Nanobody design against a tetratricopeptide repeat protein

A methionine on one of the target's helices lies at the heart of this site, among phenylalanines and isoleucines, with polar and acidic residues around them. The target is a tetratricopeptide repeat-containing protein from Candidatus Chrysopegis kryptomonas, possibly a single domain of it, and the binder is a 112-residue nanobody. Every structure and binding outcome here is a prediction, with no laboratory measurement behind it.

Target sequence: MPKEAVKIFEKIYETYPNTKEGMNSLFMLGFIHANELNDYKKAKIYYQKFIEKYPNSELATSAKFELENLGKEPEKIIQR

Starting nanobody: EVQLVESGGGLVQAGGSLRLSCVASGITISRHIMAWYRQPPGNERDWVATIFRDMEFYADSVKGRFTVSRDNAKNTLYLQMNSLEPEDTATYYCWDNRYGIWGQGTLVTVSS

A model of the two together, with the target as the first chain:
């Protein structure tokens, strides 16, 4: 089912890239690849694209954090 | 042991509203990607809405009419459905992405 979620978010991002939902979908593509599919190469590409396209968004800091923590165990990550 | 249980379906006239609930047990859903799907009579399941953290995503057919939300204290996912149309008639399913599990579904019938 993670691959089905990827298709949904790809479609939203491709269709509505200049909306909050499109922006959030690109973030979700990074997240799903990193945490559900364990595809760190693609996750890195998506998070880097997010930071490039939406550098002033409220999620840019979160995307940078996720990028820095790719492949690390969740219990070792402190989130506030 | 892990279970999702939907409720709140029923018969409603077009233009009406319903609120669906999905109570999770055996898992904590607060950190999960959670979704609503629906299966119209005789058709495939269609995606309706997804929630993760404070991010919400909607199918084009329900944007502006449906709202997905979550109450972490009650471990419950909600779908508020407004301005219902006969085309919204379906069995609605709650889905947890982490465990890949479905609820039993709750039937919504929208009459003209």
């Amino acid at each position: 089912m993670p691959k089905e979620a990827v298709k949904i978010f790809e479609k939203i991002y491709e269709t509505y890239p200049n909306t909050k939902e499109g922006m959030n979908s690109l973030f979700m593509l990074g997240f799903i690849h990193a945490n559900e599919l364990n595809d760190y190469k693609k996750a890195k590409i998506y998070y880097q694209k997010f930071i490039e396209k939406y550098p002033n968004s409220e999620l840019a800091t979160s995307a940078k954090f996720e990028l820095e923590n790719l492949g690390k165990e969740p219990e070792k990550i402190i989130q506030r | 042991e892990v279970q999702l249980v939907e409720s709140g379906g029923g018969l409603v006239q077009a233009g009406g509203s319903l609120r669906l609930s999905c109570v999770a047990s055996g898992i904590t859903i607060s950190r999960h990607i959670m979704a609503w799907y629906r299966q119209p009579p005789g058709n495939e399941r269609d995606w309706v809405a997804t929630i993760f953290r404070d991010m919400e995503f909607y199918a084009d057919s329900v944007k502006g009419r449906f709202t997905v939300s979550r109450d972490n204290a009650k471990n419950t996912l909600y779908l508020q459905m407004n301005s219902l149309e006969p085309e919204d008639t379906a069995t609605y399913y709650c889905w947890d992405n982490r465990y890949g599990i479905w609820g039993q579904g709750t039937l919504v019938t929208v009459s003209s």

Numbering runs sequentially along each chain and follows no antibody scheme. At the start, the target's Met28 is covered by binder Ile33 from CDR1 and by Phe52, Met55 and Phe57 from CDR2. The framework contributes too: binder Trp47 lies against target Ile8 and Ile12, and binder Asp60 hydrogen-bonds to target Tyr16. Each step applies one or more mutations to the best design so far.

Step 1. Variant F52V has far lower predicted affinity than the starting design. Phe52 in CDR2 rests against the target's Met28 and Phe31, whereas the valine variant has no reliable docked position. Valine is probably too small to cover this nonpolar patch. Phe52 stays.

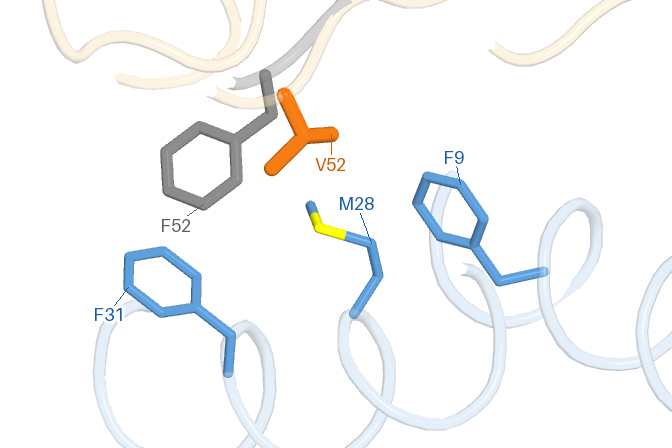
F52V laid onto the earlier pose, with the old side chain in gray, the new one in orange and target Phe9, Met28 and Phe31 in blue. These views use one predicted model apiece and draw its polar contacts as dashes; the text goes by what most predictions agree on, which may be fewer bonds.

Step 2. The predicted binding call for F52L is a large loss. Leucine reaches farther than valine, yet the complex again cannot be modelled with confidence. Hydrophobicity alone seems insufficient beside target Met28 and Phe31, where a flat ring can lie against both sulfur and another ring. The mutation is dropped.

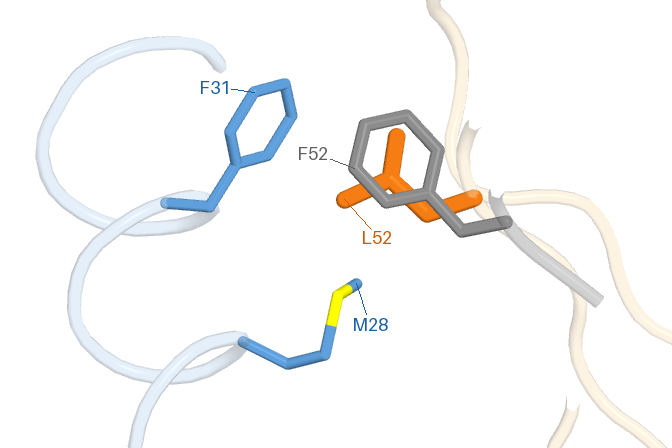
F52L beside target Met28 and Phe31.

Step 3. The short version for F57W: better predicted binding. In CDR2, Phe57 contacts target Phe9, Ile12, Asn24, Ser25 and Met28. Tryptophan keeps the nonpolar packing and adds hydrogen bonds to Ser25 and the Glu21 backbone, so its larger ring and NH group appear to suit this partly polar spot. Binder Ile33 loses target Phe31, Met55 loses Phe27, and Tyr58 loses its backbone bond to Glu21. Even so, this becomes the best design so far.

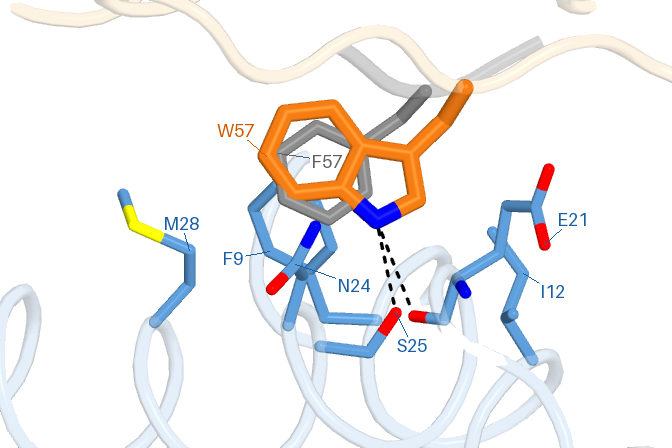
F57W among target Phe9, Ile12, Glu21, Asn24, Ser25 and Met28.

Step 4. Variant W57F/R98K is predicted to bind about as well as the best design so far. Phe57 gives up the tryptophan's hydrogen bonds, and Lys98 in CDR3 loses the arginine's salt bridge to target Glu36 and contact with Ile77. Meanwhile, binder Tyr58 regains its bond to target Glu21, and Tyr37 and Trp102 pack against target Met1, perhaps compensating. Neither mutation is kept.

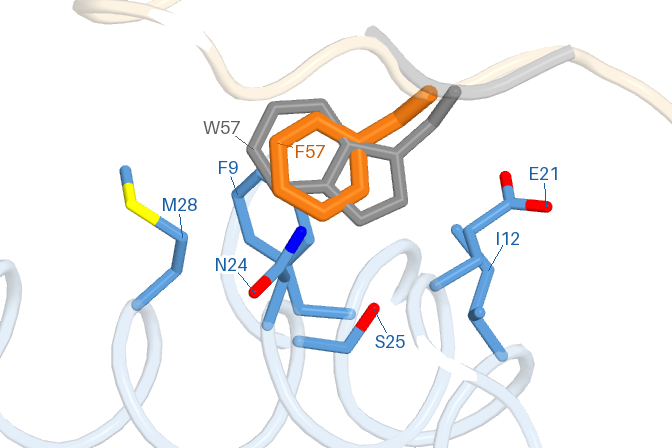
W57F with target Phe9, Ile12, Glu21, Asn24, Ser25 and Met28.

Step 5. For F52N/G100K, the computed binding call is a large loss. Asparagine puts a polar amide where the ring met target Met28 and Phe31, and lysine adds bulk where Gly100 in CDR3 only grazed target Met1. No dependable pose results. Earlier steps make losing Phe52 a sufficient explanation, leaving the lysine's effect unknown. Both are discarded.

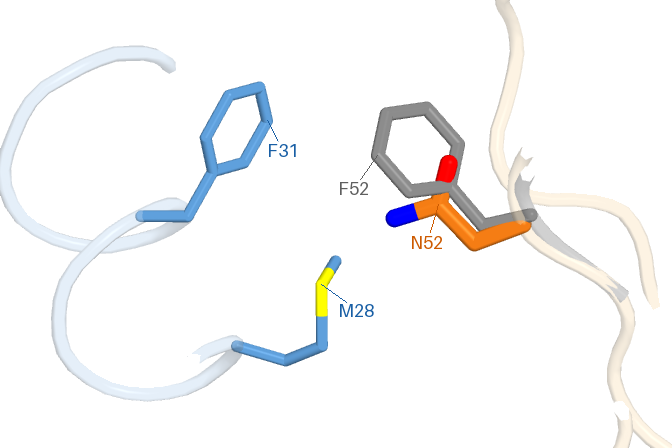
F52N laid onto the earlier pose, near target Met28 and Phe31.

Step 6. In short, T50W is expected to bind much worse. Thr50 in CDR2 just brushes target Phe9, while tryptophan packs against Ala5, Ile8 and Phe9. The added contacts do not explain the drop, though so large a ring may crowd the interface. Thr50 stays.

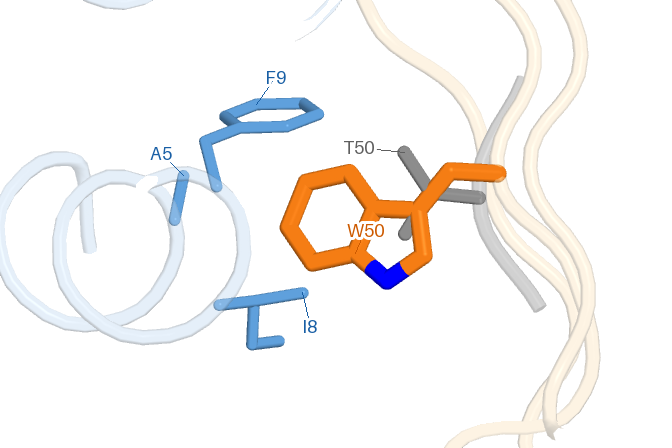
T50W next to target Ala5, Ile8 and Phe9.

Step 7. Variant W57M/W95Y/R98W has far lower modelled affinity than the best design so far, and no trustworthy pose. It replaces the hydrogen-bonding ring at 57, the CDR3 tryptophan lying on target Met1, and the arginine paired with target Glu36. Losing Trp57 is a plausible cause, but the effects cannot be separated. None is carried forward.

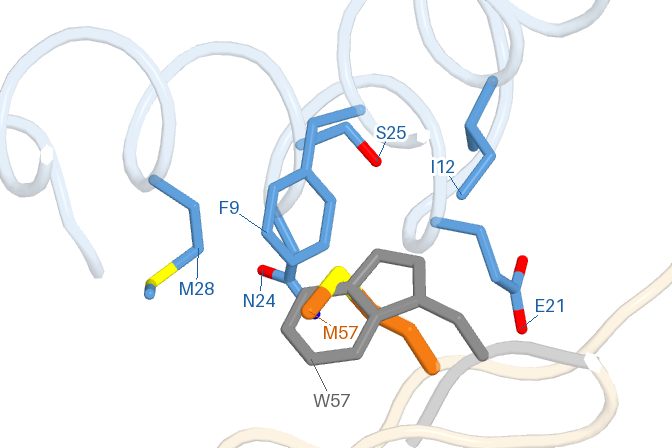
W57M with target Phe9, Ile12, Glu21, Asn24, Ser25 and Met28.

Step 8. The predicted binding call for I33L is a loss. Ile33 in CDR1 sits against target Met28 and Ile32, whereas leucine leaves both for Phe9. A new contact between binder Met55 and target Leu59 does not make up for it. The two side chains are the same size, so shape is the likely cause. Ile33 stays.

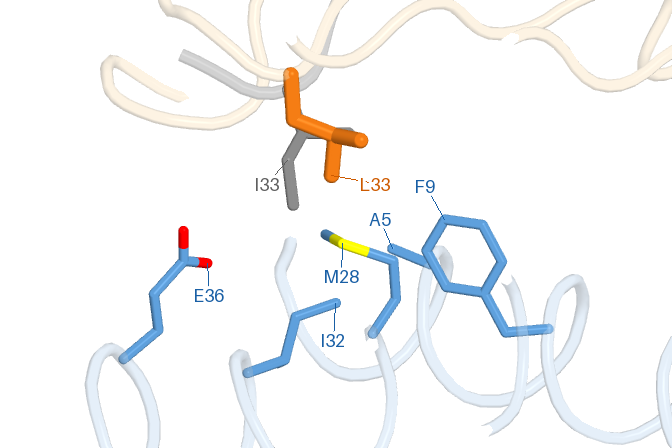
I33L near target Ala5, Phe9, Met28, Ile32 and Glu36.

Step 9. The short version for E56T/R98K: binding is predicted to improve. Position 56 in CDR2 only skims target Glu21 before and after. Lys98 barely reaches target Glu36, without the arginine's salt bridge or Ile77 contact. Removing an acid near Glu21 could ease repulsion, but the contacts do not explain the gain and neither mutation is isolated. Both enter the best design so far.

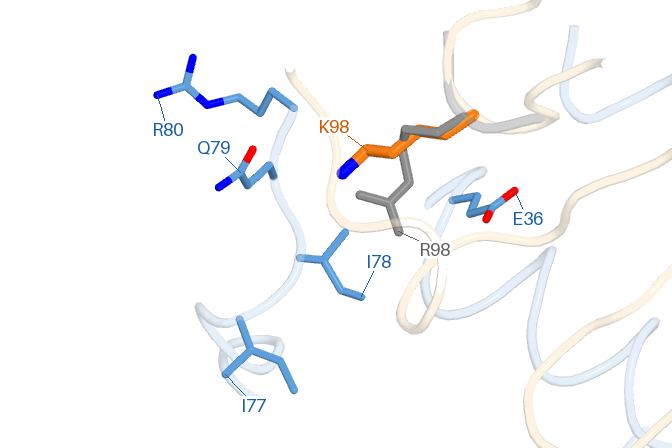
R98K with target Glu36, Ile77, Ile78, Gln79 and Arg80.

Step 10. Variant R31F/F52M has much lower predicted affinity than the best design so far and cannot be placed confidently. Arg31 in CDR1 had no lasting contact with the target. Suspicion therefore falls on position 52, where flexible methionine may be a poor substitute for a ring against target Met28 and Phe31. Neither mutation is kept.

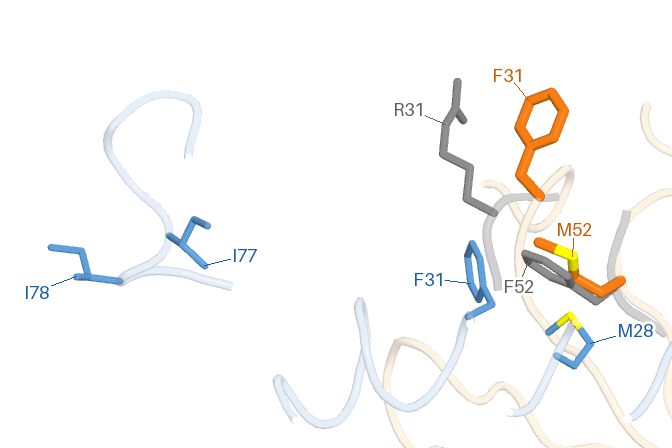
F52M and R31F with target Met28, Phe31, Ile77 and Ile78.

Step 11. The modelled binding call for W57F/N97H is a large loss, with no credible pose. The pair replaces Trp57, which hydrogen-bonds to target Glu21 and Ser25, and Asn97 in CDR3, which hydrogen-bonds to target Glu36. Phe57 was tolerated in step 4, so the histidine or the combination may be responsible. Both are dropped.

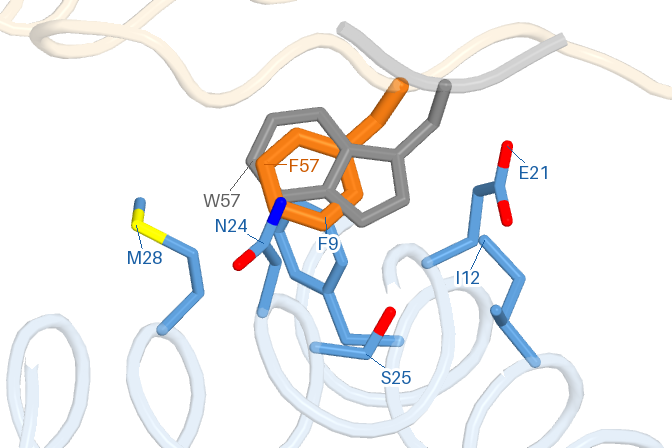
W57F amid target Phe9, Ile12, Glu21, Asn24, Ser25 and Met28.

Step 12. Put briefly, R53N is expected to bind far worse. Arg53 in CDR2 makes only glancing contact with target Phe31, and asparagine makes no steady contact, which hardly explains so large a drop. The arginine formed a salt bridge with target Glu66 in the starting design, so its charge may still matter. It stays.

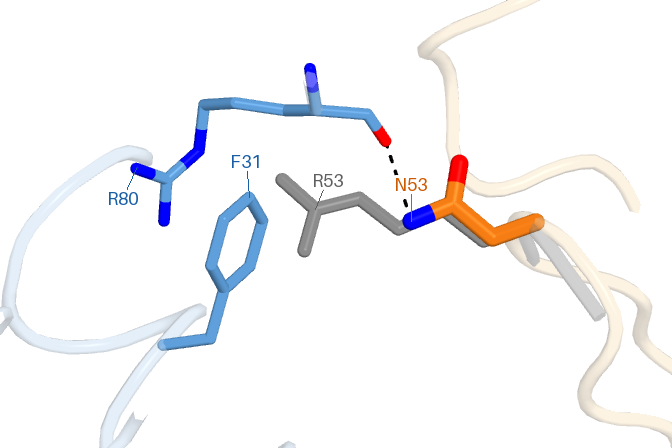
R53N near target Phe31 and Arg80.

Step 13. Variant I27L/R31Y/Y99H has predicted affinity similar to the best design so far. The CDR1 positions 27 and 31 have no stable target contact before or after, and His99 in CDR3 gives up the tyrosine's faint touch on target Met1. The salt bridge from binder Lys63 to target Glu21 also disappears, at no evident cost. The mutations are not adopted.

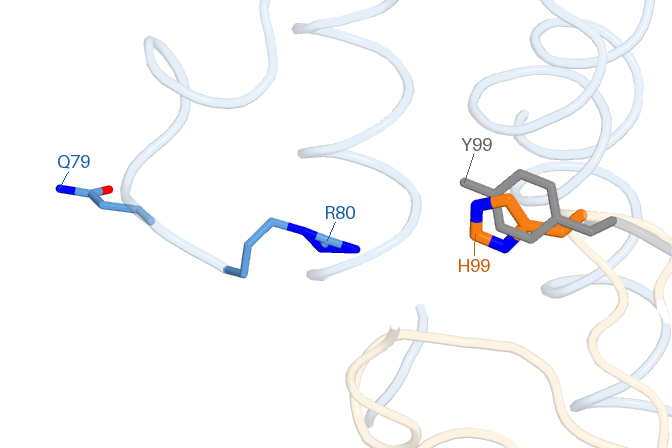
Y99H with target Gln79 and Arg80.

Step 14. The computed binding call for M55S is a large loss. Met55 in CDR2 lies against target Asn24, and with serine the docking becomes uncertain. A short, polar side chain probably cannot supply the packing that methionine offers beside Phe52 and Trp57. Met55 stays.

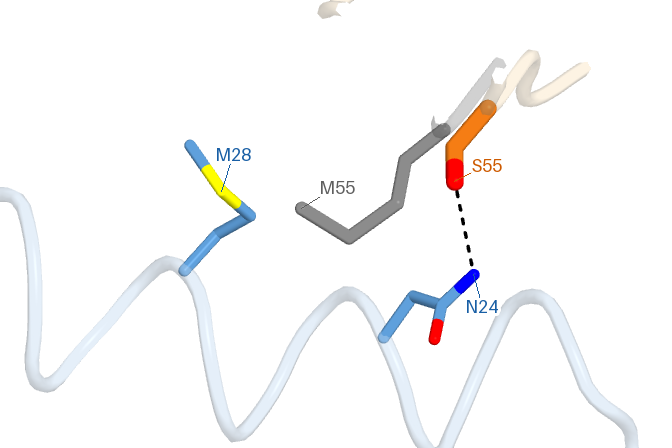
M55S beside target Asn24 and Met28.

Step 15. The short version for K98L/G100M: much worse predicted binding. Both CDR3 positions lose their marginal contacts, with target Glu36 and Met1 respectively, and the nanobody shifts on the target. Glycine may allow a loop shape that methionine cannot, or the lysine's charge may help, but the pair does not distinguish these. Neither is kept.

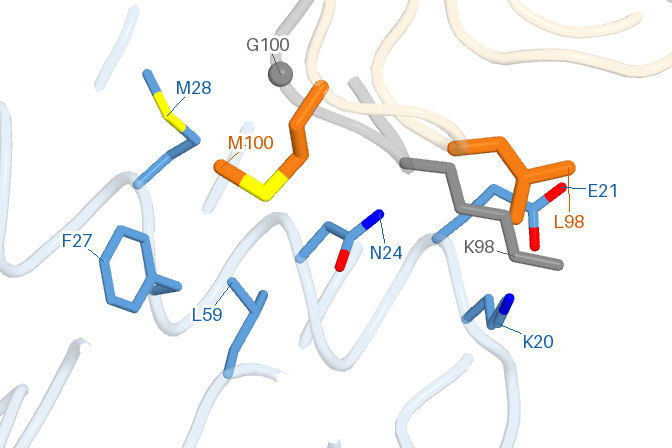
G100M and K98L, with the old binder laid onto the new pose and target Lys20, Glu21, Asn24, Phe27, Met28 and Leu59 drawn.

Step 16. Variant M34L/W95M/Y99H has higher predicted affinity than the best design so far. Position 34 in CDR1 stays clear of the target, Met95 touches target Met1 less than tryptophan did, and His99 makes no steady contact. However, binder Asn97 gains a backbone-to-backbone hydrogen bond with Met1, and Lys98 now packs against target Glu36. CDR3 may be settling closer, though no single mutation can be credited. All three are carried forward.

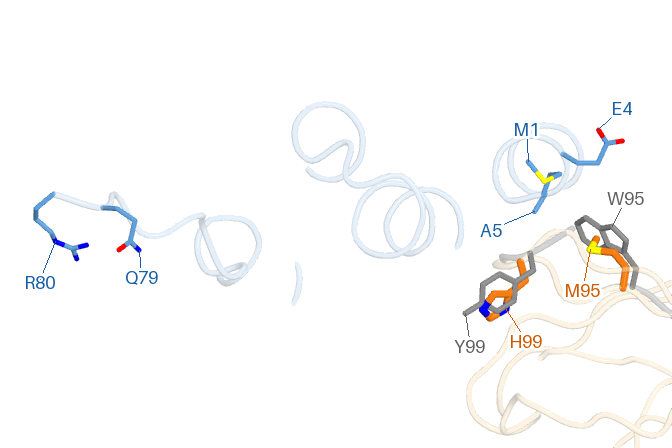
W95M and Y99H with target Met1, Glu4, Ala5, Gln79 and Arg80.

Step 17. The predicted binding call for T56D is no change. Both side chains only graze target Glu21. An acid is evidently tolerated here, which weakens charge repulsion as an explanation for step 9. Thr56 stays.

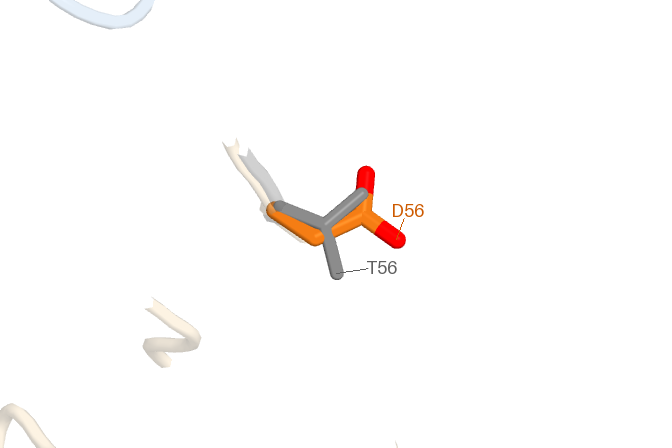
T56D, with no target residue close enough to be drawn.

Step 18. In short, I33M/K98Y is expected to leave binding about the same. Met33 trades target Met28 for Phe9 but, unlike leucine in step 8, keeps Ile32, which may help. Tyr98 leaves target Glu36, and binder Asn97 loses its hydrogen bond there, while Tyr58 regains its backbone bond to target Glu21. These changes may offset one another, and neither mutation is adopted.

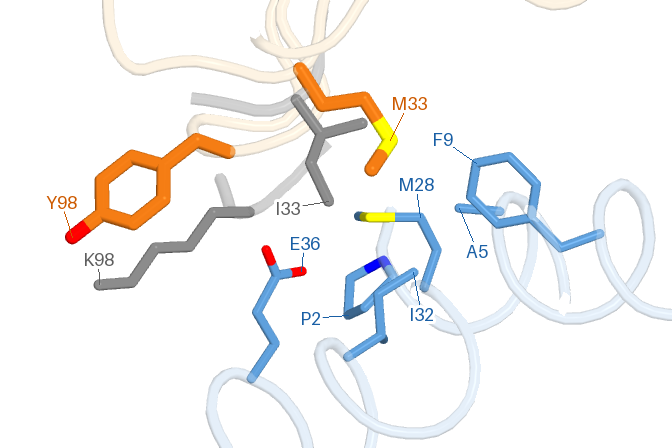
I33M and K98Y with target Pro2, Ala5, Phe9, Met28, Ile32 and Glu36.

Step 19. Variant F52I has far lower predicted affinity than the best design so far. As with valine and leucine, no reliable pose emerges, suggesting again that an aliphatic side chain cannot replace the ring on target Met28 and Phe31. Phe52 stays.

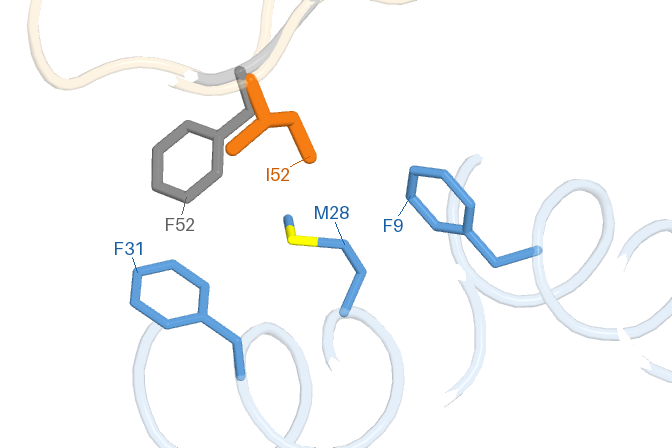
F52I laid onto the earlier pose, near target Phe9, Met28 and Phe31.

The best design overall comes from step 16 and carries M34L/E56T/F57W/W95M/R98K/Y99H. It is predicted to bind far better than the starting nanobody, with a confidently modelled interface.

Final nanobody: EVQLVESGGGLVQAGGSLRLSCVASGITISRHILAWYRQPPGNERDWVATIFRDMTWYADSVKGRFTVSRDNAKNTLYLQMNSLEPEDTATYYCMDNKHGIWGQGTLVTVSS

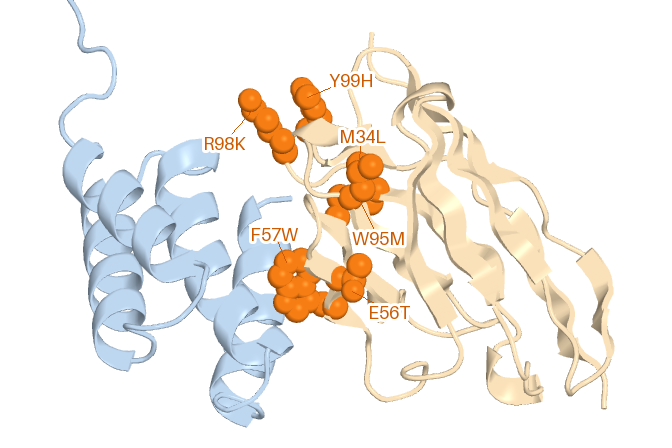
The whole final complex, with the target in pale blue, the binder in pale orange and side chains that differ from the start as orange spheres.

The predictions favor a binder that covers the target's nonpolar helical face with well-fitted side chains, mainly from CDR2. They favor phenylalanine at binder position 52, against target Met28 and Phe31. At 57 they favor tryptophan, which packs on target Phe9, Ile12 and Met28 while hydrogen-bonding to Ser25 and the Glu21 backbone. Binder Met55 on target Asn24 and Ile33 on Met28 and Ile32 support this core, and Arg53 is worth keeping despite its slight contact.

Around the core, the favored design retains framework Trp47 against target Ile8 and Ile12, and Asp60 bonded to target Tyr16. In CDR3, Asn97 bonds to target Met1 and Glu36, with Lys98 alongside, although the Glu36 contacts appear replaceable. Position 56 accepts threonine or aspartate.

The predictions argue against aliphatic replacements for Phe52, short polar residues at 53 or 55, leucine at 33 and tryptophan at 50. Replacing Gly100 also calls for caution, though it is never tested alone.